Nanobody design against a ChlI/MoxR AAA lid domain-containing protein

The target is a ChlI/MoxR AAA lid domain-containing protein, or one domain of it: MSLVSISVRSAQDAAEAYVLSRRKSPVLSTAMAIRAIRTLLPKCQSTDRELADMVASAAIHRGLSVSFDGADRGEVRVPHEL

The starting nanobody, numbered sequentially rather than by an antibody scheme: EVQLVESGGGVVQPGGSLRLSCAASGFTSPPRSMYWYRQAAGIERELIASIYRDGSTYYVDSVKGRFTISRDNSENTMYLQMNSLRAEDTGLYYCAALARPSPTAPPTIYRPYWGQGTLVTVSS

This is the structural model for those sequences.
């Protein structure tokens, strides 16, 4: 396995583990999740947005609400907001 | 009422194609992201593809090159084009979405919503 592949897989595993440990929370903070993942995996190459998406996917699987409350909360510019 | 309704499932021979649809209704704004999951008998439901508001997509390795996720211009209907279908693709296909629960909810809060599934059977 390449180092990059191990890093990405490890981040996905860390996101899953974090979400599982917080399964009783009514809303899961992406800011807190990203902080926890980067503490566990300091060499992680994934962007904050990529990590937030991994966390969100794990949260959806478990029926949890998500707060996009970190650097990842920006959306692609939406010129039609009606 | 908020709803996700899947359609397009059916019986198809190996190597065939199907196009699944997921119609989202009752949301105050288009979902931030939408997902296809599938569940084979005796297996936990698995993510297979996702699409985000910026148009970016994700696929698991087992479907890359064969499945294409897309959204229409209204962002309320999502599609899954499934080509080169295999027996292992048999299962219930669920639509899921992350969307704002109400106009008054904090702007960072998104809730998961699930459809009821549409059955795909790949059989000779």
């Amino acid at each position: 396995m390449s180092l990059v592949s191990i890093s990405v897989r490890s981040a996905q595993d860390a996101a899953e583990a974090y979400v599982l440990s917080r399964r009783k929370s009514p809303v899961l903070s992406t800011a807190m999740a990203i902080r926890a993942i980067r503490t566990l995996l300091p060499k992680c190459q994934s962007t904050d947005r990529e990590l937030a998406d991994m966390v969100a996917s794990a949260a959806i699987h478990r029926g949890l609400s998500v707060s996009f409350d970190g650097a990842d909360r920006g959306e692609v510019r939406v010129p039609h907001e009606l | 009422e908020v709803q996700l309704v899947e359609s397009g499932g059916g019986v198809v021979q190996p190597g065939g194609s199907l196009r699944l649809s997921c119609a989202a209704s009752g949301f105050t704004s288009p979902p931030r992201s939408m997902y296809w999951y599938r569940q084979a008998a005796g297996i936990e439901r698995e993510l297979i593809a996702s699409i985000y508001r910026d148009g970016s997509t994700y696929y698991v390795d087992s479907v890359k090159g064969r499945f294409t996720i897309s959204r229409d211009n209204s962002e309320n209907t999502m599609y899954l084009q499934m080509n080169s279908l295999r027996a292992e693709d048999t299962g219930l296909y669920y639509c899921a979405a992350l969307a704002r629960p109400s106009p008054t909810a904090p702007p960072t809060i998104y809730r998961p919503y699930w459809g009821q599934g549409t059955l795909v059977t790949v059989s000779s």

All structures and binding effects described here are computed, not measured.

The first mutant carries T104R and T108G in CDR3 and is predicted to associate more weakly than the starting design, which remains the current lead. Position 104 makes no steady contact either way. Glycine at 108 keeps the backbone hydrogen bond to target F68 but loses threonine's hydrogen bond to target S67 and its packing along S67 to D69, the likelier source of the cost.

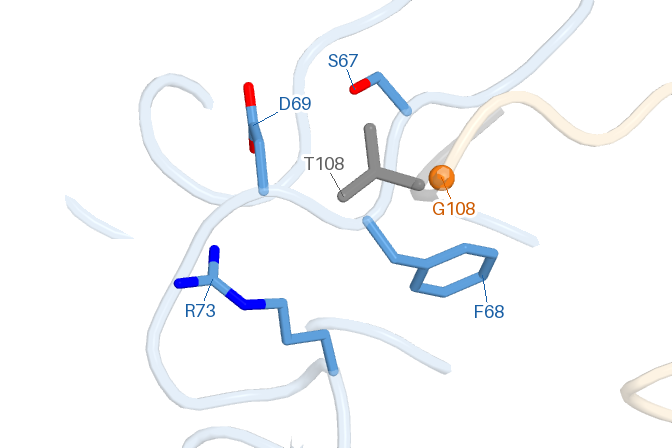
T108G beside target S67, F68, D69 and R73, with the old side chain gray, the new residue orange and the target blue. The close-ups each come from a single predicted structure, whose polar contacts are dashed; the text goes by what most predictions agree on, which may be fewer bonds.

With T104R and R111N in CDR3, the binder is expected to attach more firmly, and this mutant becomes the current lead. Binder R111 only grazes target S65, whereas the shorter asparagine hydrogen bonds to it. Binder A96 and L98 also gain packing on target I60 and A56, respectively. Since R104 still has no steady partner, N111 probably matters more, though it is not tested alone.

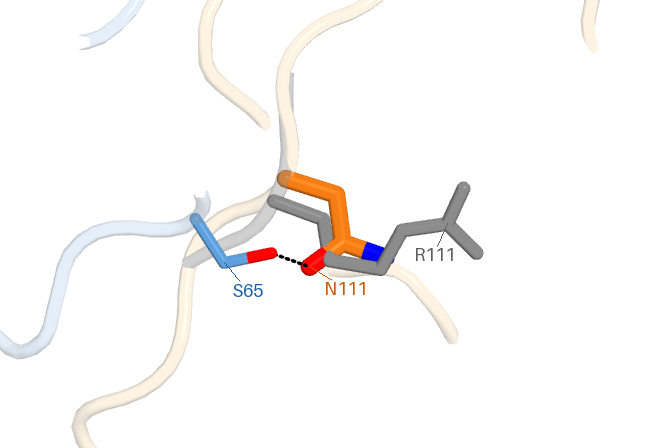
R111N beside target S65.

The computed outcome for R32N in CDR1 with T108W in CDR3 is a large loss against the current lead. The mutant cannot be placed reliably, so its contacts are unknown. It removes the arginine that forms a salt bridge with target D53, and tryptophan may be too bulky for threonine's place beside target S67 and F68.

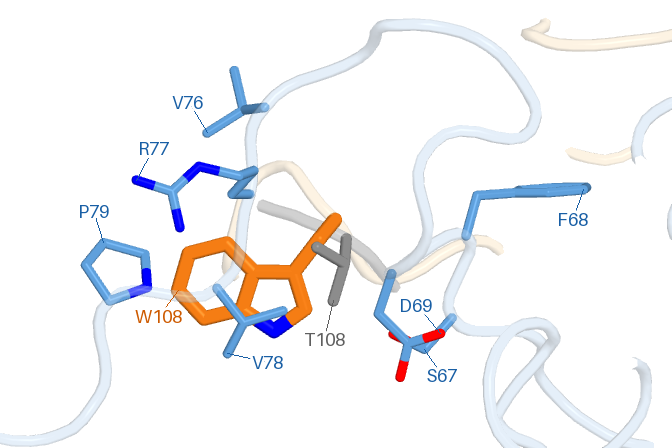
T108W with target S67 to D69 and V76 to P79.

I109T and Y110W in CDR3 leave the modelled hold much looser. Binder I109 rests against target V27 and S67, which the smaller, more polar threonine hardly reaches. W110 keeps tyrosine's backbone hydrogen bond to target V66 and its packing on F68. Binder A96, L98 and T108 also lose packing, suggesting a poorer fit across the loop.

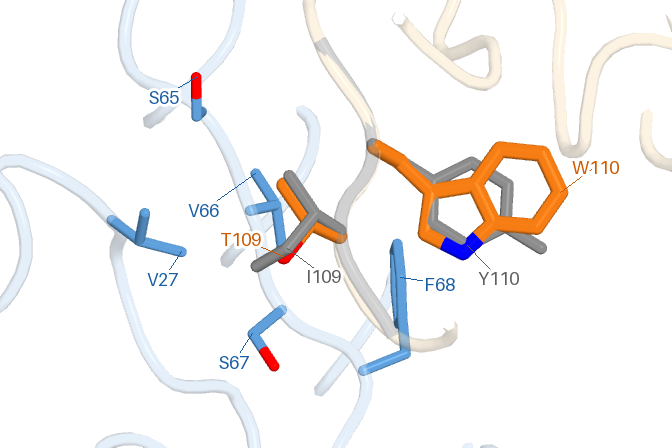
I109T and Y110W with target V27 and S65 to F68.

Predicted affinity appears far lower with R32E in CDR1 and A96K in CDR3, and no dependable pose emerges. Glutamate would put a negative charge where arginine pairs with target D53, while lysine would put a long, charged side chain where alanine meets hydrophobic target I60. Either could be disruptive.

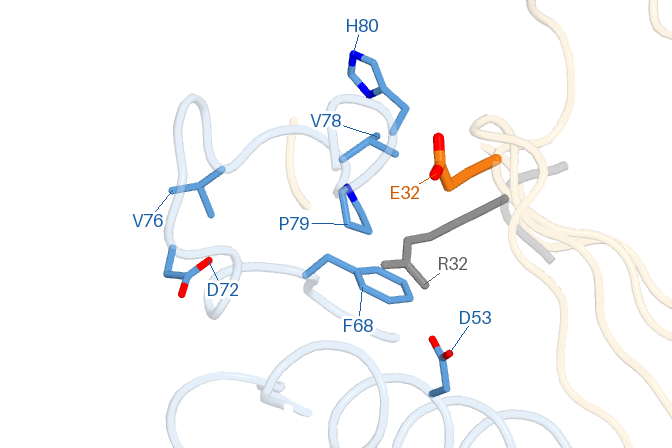
R32E with target residues including D53, F68 and D72.

Relative to the current lead, L98W and Y110S in CDR3 greatly weaken the predicted association. W98 keeps leucine's contacts with target A56, I60, V66 and F68 and adds A59, while S110 retains the backbone bond to target V66. However, the binder shifts, and its framework Y37 loses a hydrogen bond to the backbone of target S57. Tryptophan may crowd the patch, or serine may cover target F68 less well.

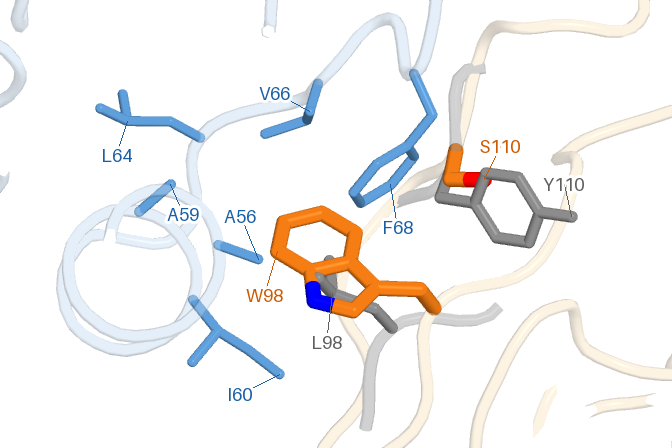
L98W and Y110S with target A56, A59, I60, L64, V66 and F68.

Carrying Y52R in CDR2 and A97M in CDR3, the binder is expected to attach about as firmly, and neither replacement is kept. R52 adds a salt bridge to the existing packing on target D53 but sits near positively charged target R49, so attraction and repulsion may cancel. Binder S56 and T108 lose contacts, and position 97 only brushes target I60 with either side chain.

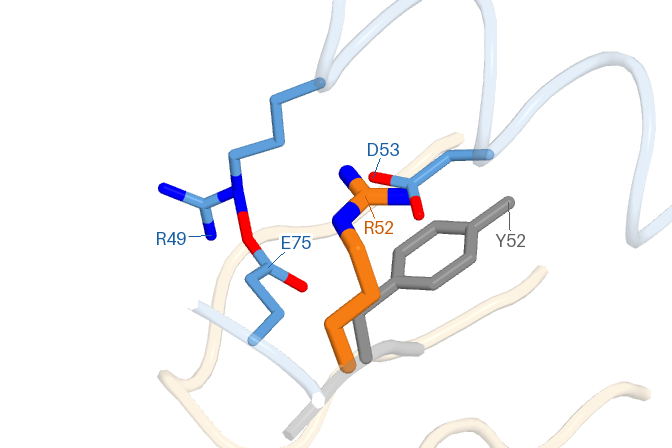
Y52R with target R49, D53 and E75.

The predicted result of Y35F in CDR1 with S56T in CDR2 is a loss. Phenylalanine lies against target S57 and I60 just as tyrosine does, while binder position 56 trades its hydrogen bond to target R49 for packing alone. That bond is the visible difference, although the missing tyrosine hydroxyl may also count.

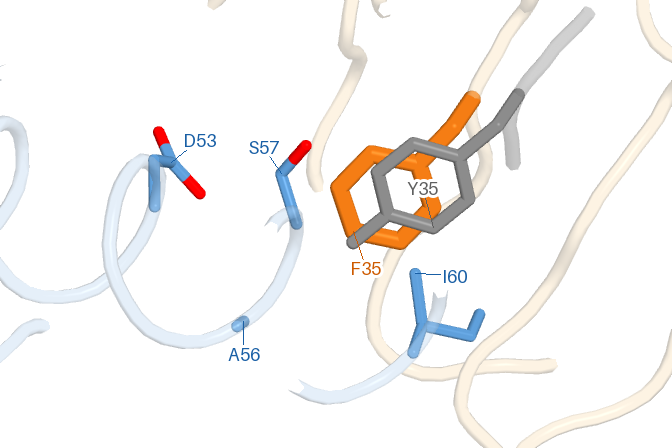
Y35F with target D53, A56, S57 and I60.

T108N and N111R in CDR3 loosen the computed hold. N108 preserves the hydrogen bonds to target S67 and F68 but packs only against F68. Restoring binder R111 gives up the bond to target S65, and the A96 and L98 packing that arrived with N111 disappears too, which supports a role for that asparagine in seating the loop.

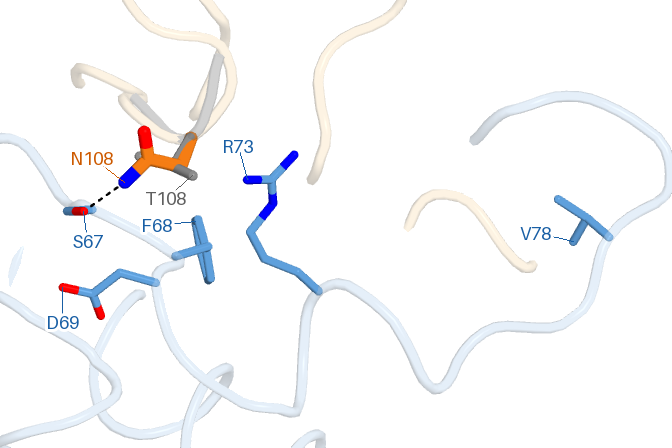
T108N with target S67, F68, D69, R73 and V78.

It would seem that L98T and P107S in CDR3 leave predicted affinity lower. Leucine fills the hydrophobic patch of target A56, I60, V66 and F68, which threonine merely skims. Binder position 107 has no steady contact before or after, so underfilling is the simpler explanation, though losing proline could also relax the loop.

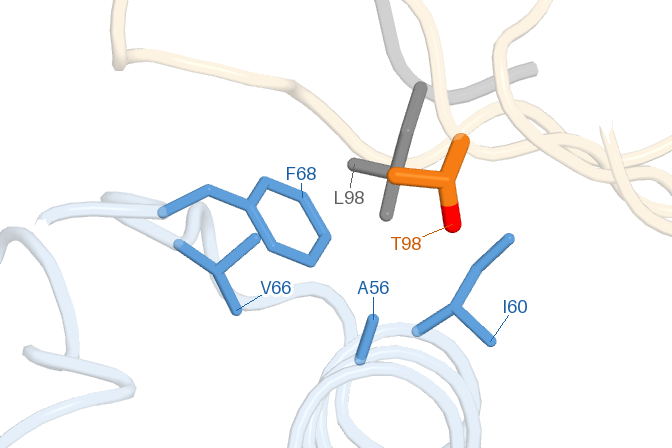
L98T with target A56, I60, V66 and F68.

R32Y in CDR1, together with I109T and Y110N in CDR3, sharply weakens the modelled association, leaving no trustworthy pose. The replacements remove the charge paired with target D53, the isoleucine against target V27 and S67, and the ring against target F68. Their separate effects cannot be told apart.

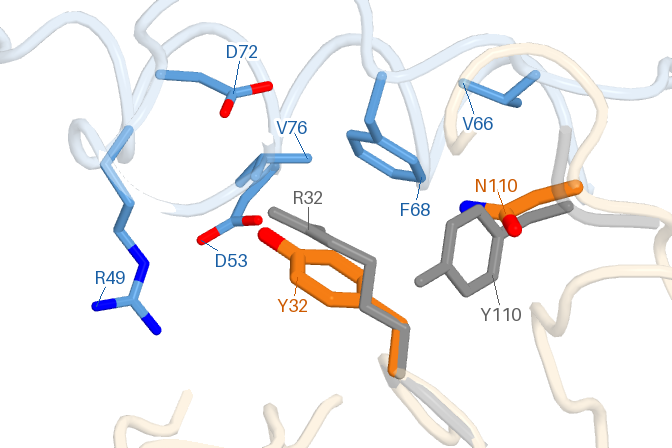
R32Y and Y110N laid onto the current lead's pose, near target R49, D53, V66 and F68.

With D54Q in CDR2 and Y110W in CDR3, the binder is predicted to attach less firmly. Glutamine turns a salt bridge with target R49 into a hydrogen bond, and W110 again keeps the contacts with target V66 and F68. The cost could lie in the lost charge or the larger ring, and the contacts do not settle which.

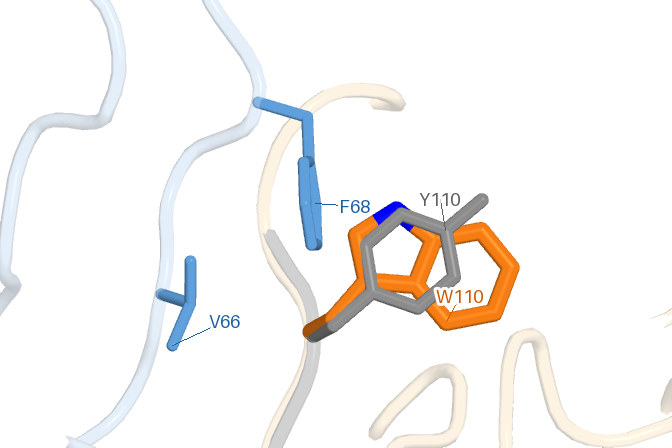
Y110W with target V66 and F68.

For R53Q and D54I in CDR2, the computed outcome is a gain, and both join the current lead. Binder Q53 packs against target V76, where arginine had no steady contact. I54 gives up the salt bridge and only lightly meets target R49, V76 and V78, while binder S56 loses its bond to R49. The contacts explain this gain poorly, but the salt bridge is evidently dispensable in this pairing.

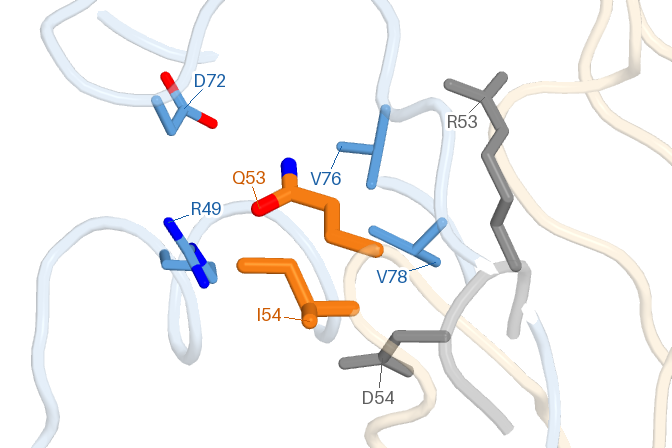
R53Q and D54I with target R49, D72, V76 and V78.

R32Y, I54F and T108N, one in each CDR, tighten the predicted hold, and this mutant becomes the current lead. Y32 exchanges the salt bridge with target D53 for a hydrogen bond, loses a bond to the target D72 backbone, and packs against target A56 as well as F68. F54 lies against target R49, and framework Y37 gains a hydrogen bond to target H61. N108 keeps its contacts with target F68 but loses S67 and D69, so the added aromatic packing is the more plausible benefit, although no replacement is isolated.

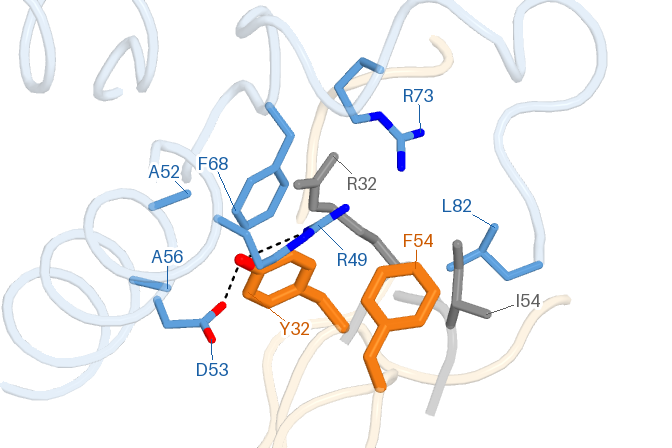
R32Y and I54F with target residues including R49, D53, A56 and F68.

P107H and N108E in CDR3 appear to leave computed affinity far below that of the current lead. Binder P107 now rests against target H80, a contact histidine does not keep. E108 forms a salt bridge with target R73 but loses the backbone bond and packing with target F68. The new charge pair probably cannot make up for disturbing the loop's pairing with the target backbone.

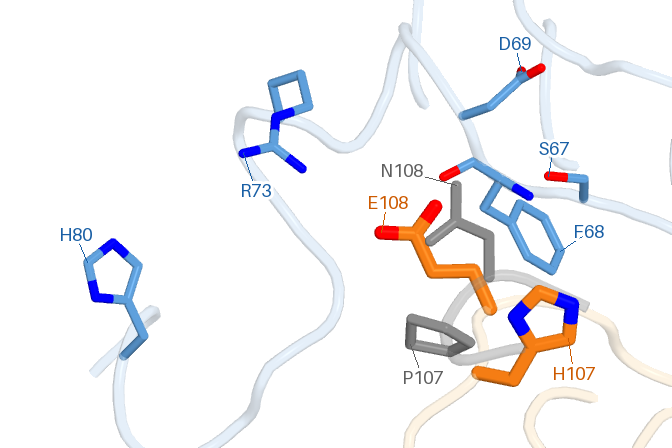
P107H and N108E with target S67, F68, D69, R73 and H80.

P30V in CDR1 and Q53W in CDR2 greatly weaken the predicted association, and the binder's placement becomes uncertain. In the current lead, binder P30 packs against target L82, which binder Q53 just reaches. Valine may alter the loop's shape, or tryptophan may lack room, but there is no reliable structure to show either.

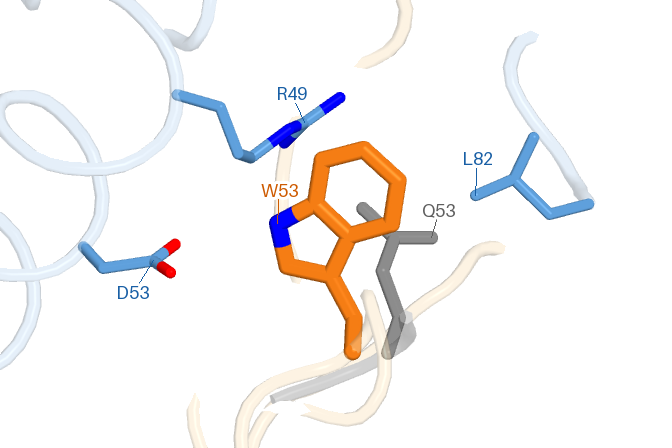
Q53W laid onto the current lead's pose, near target R49, D53 and L82.

The best design carries R32Y, R53Q, D54F, T104R, T108N and R111N. It is predicted to bind far better than the start, with a confidently modelled interface: EVQLVESGGGVVQPGGSLRLSCAASGFTSPPYSMYWYRQAAGIERELIASIYQFGSTYYVDSVKGRFTISRDNSENTMYLQMNSLRAEDTGLYYCAALARPSPRAPPNIYNPYWGQGTLVTVSS

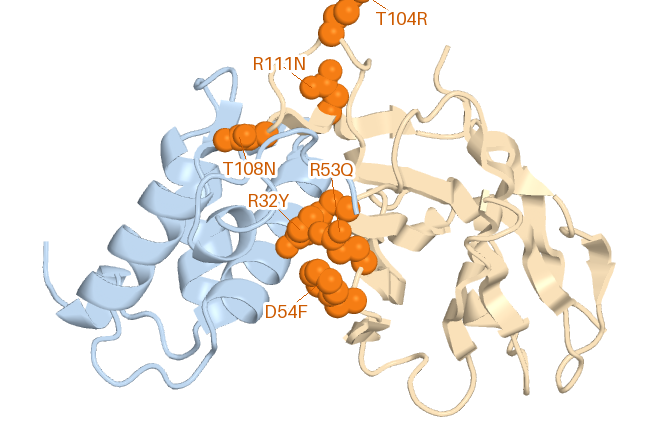
The final complex, with the target pale blue, the binder pale orange and side chains that differ from the start as orange spheres.

The predictions favor a CDR3 whose backbone pairs with target F68 and V66 through binder positions 108 and 110, supported by P107, a hydrophobic I109, Y110, and an N111 that hydrogen bonds to target S65. They favor a medium-sized hydrophobic side chain at binder 98, with Y35, A96, P112 and W114 surrounding target I60. Near target D53 and R49, aromatic side chains at binder 32, 52 and 54 do well without any salt bridge.

The predictions disfavor mutants that put glycine, tryptophan or glutamate at binder 108, shrink 109, replace Y110, resize L98, or bring an acid to 32 and a lysine to 96. Because every mutant combines replacements, these preferences depend on context: R32Y and T108N each appear in a losing mutant as well as in the best design.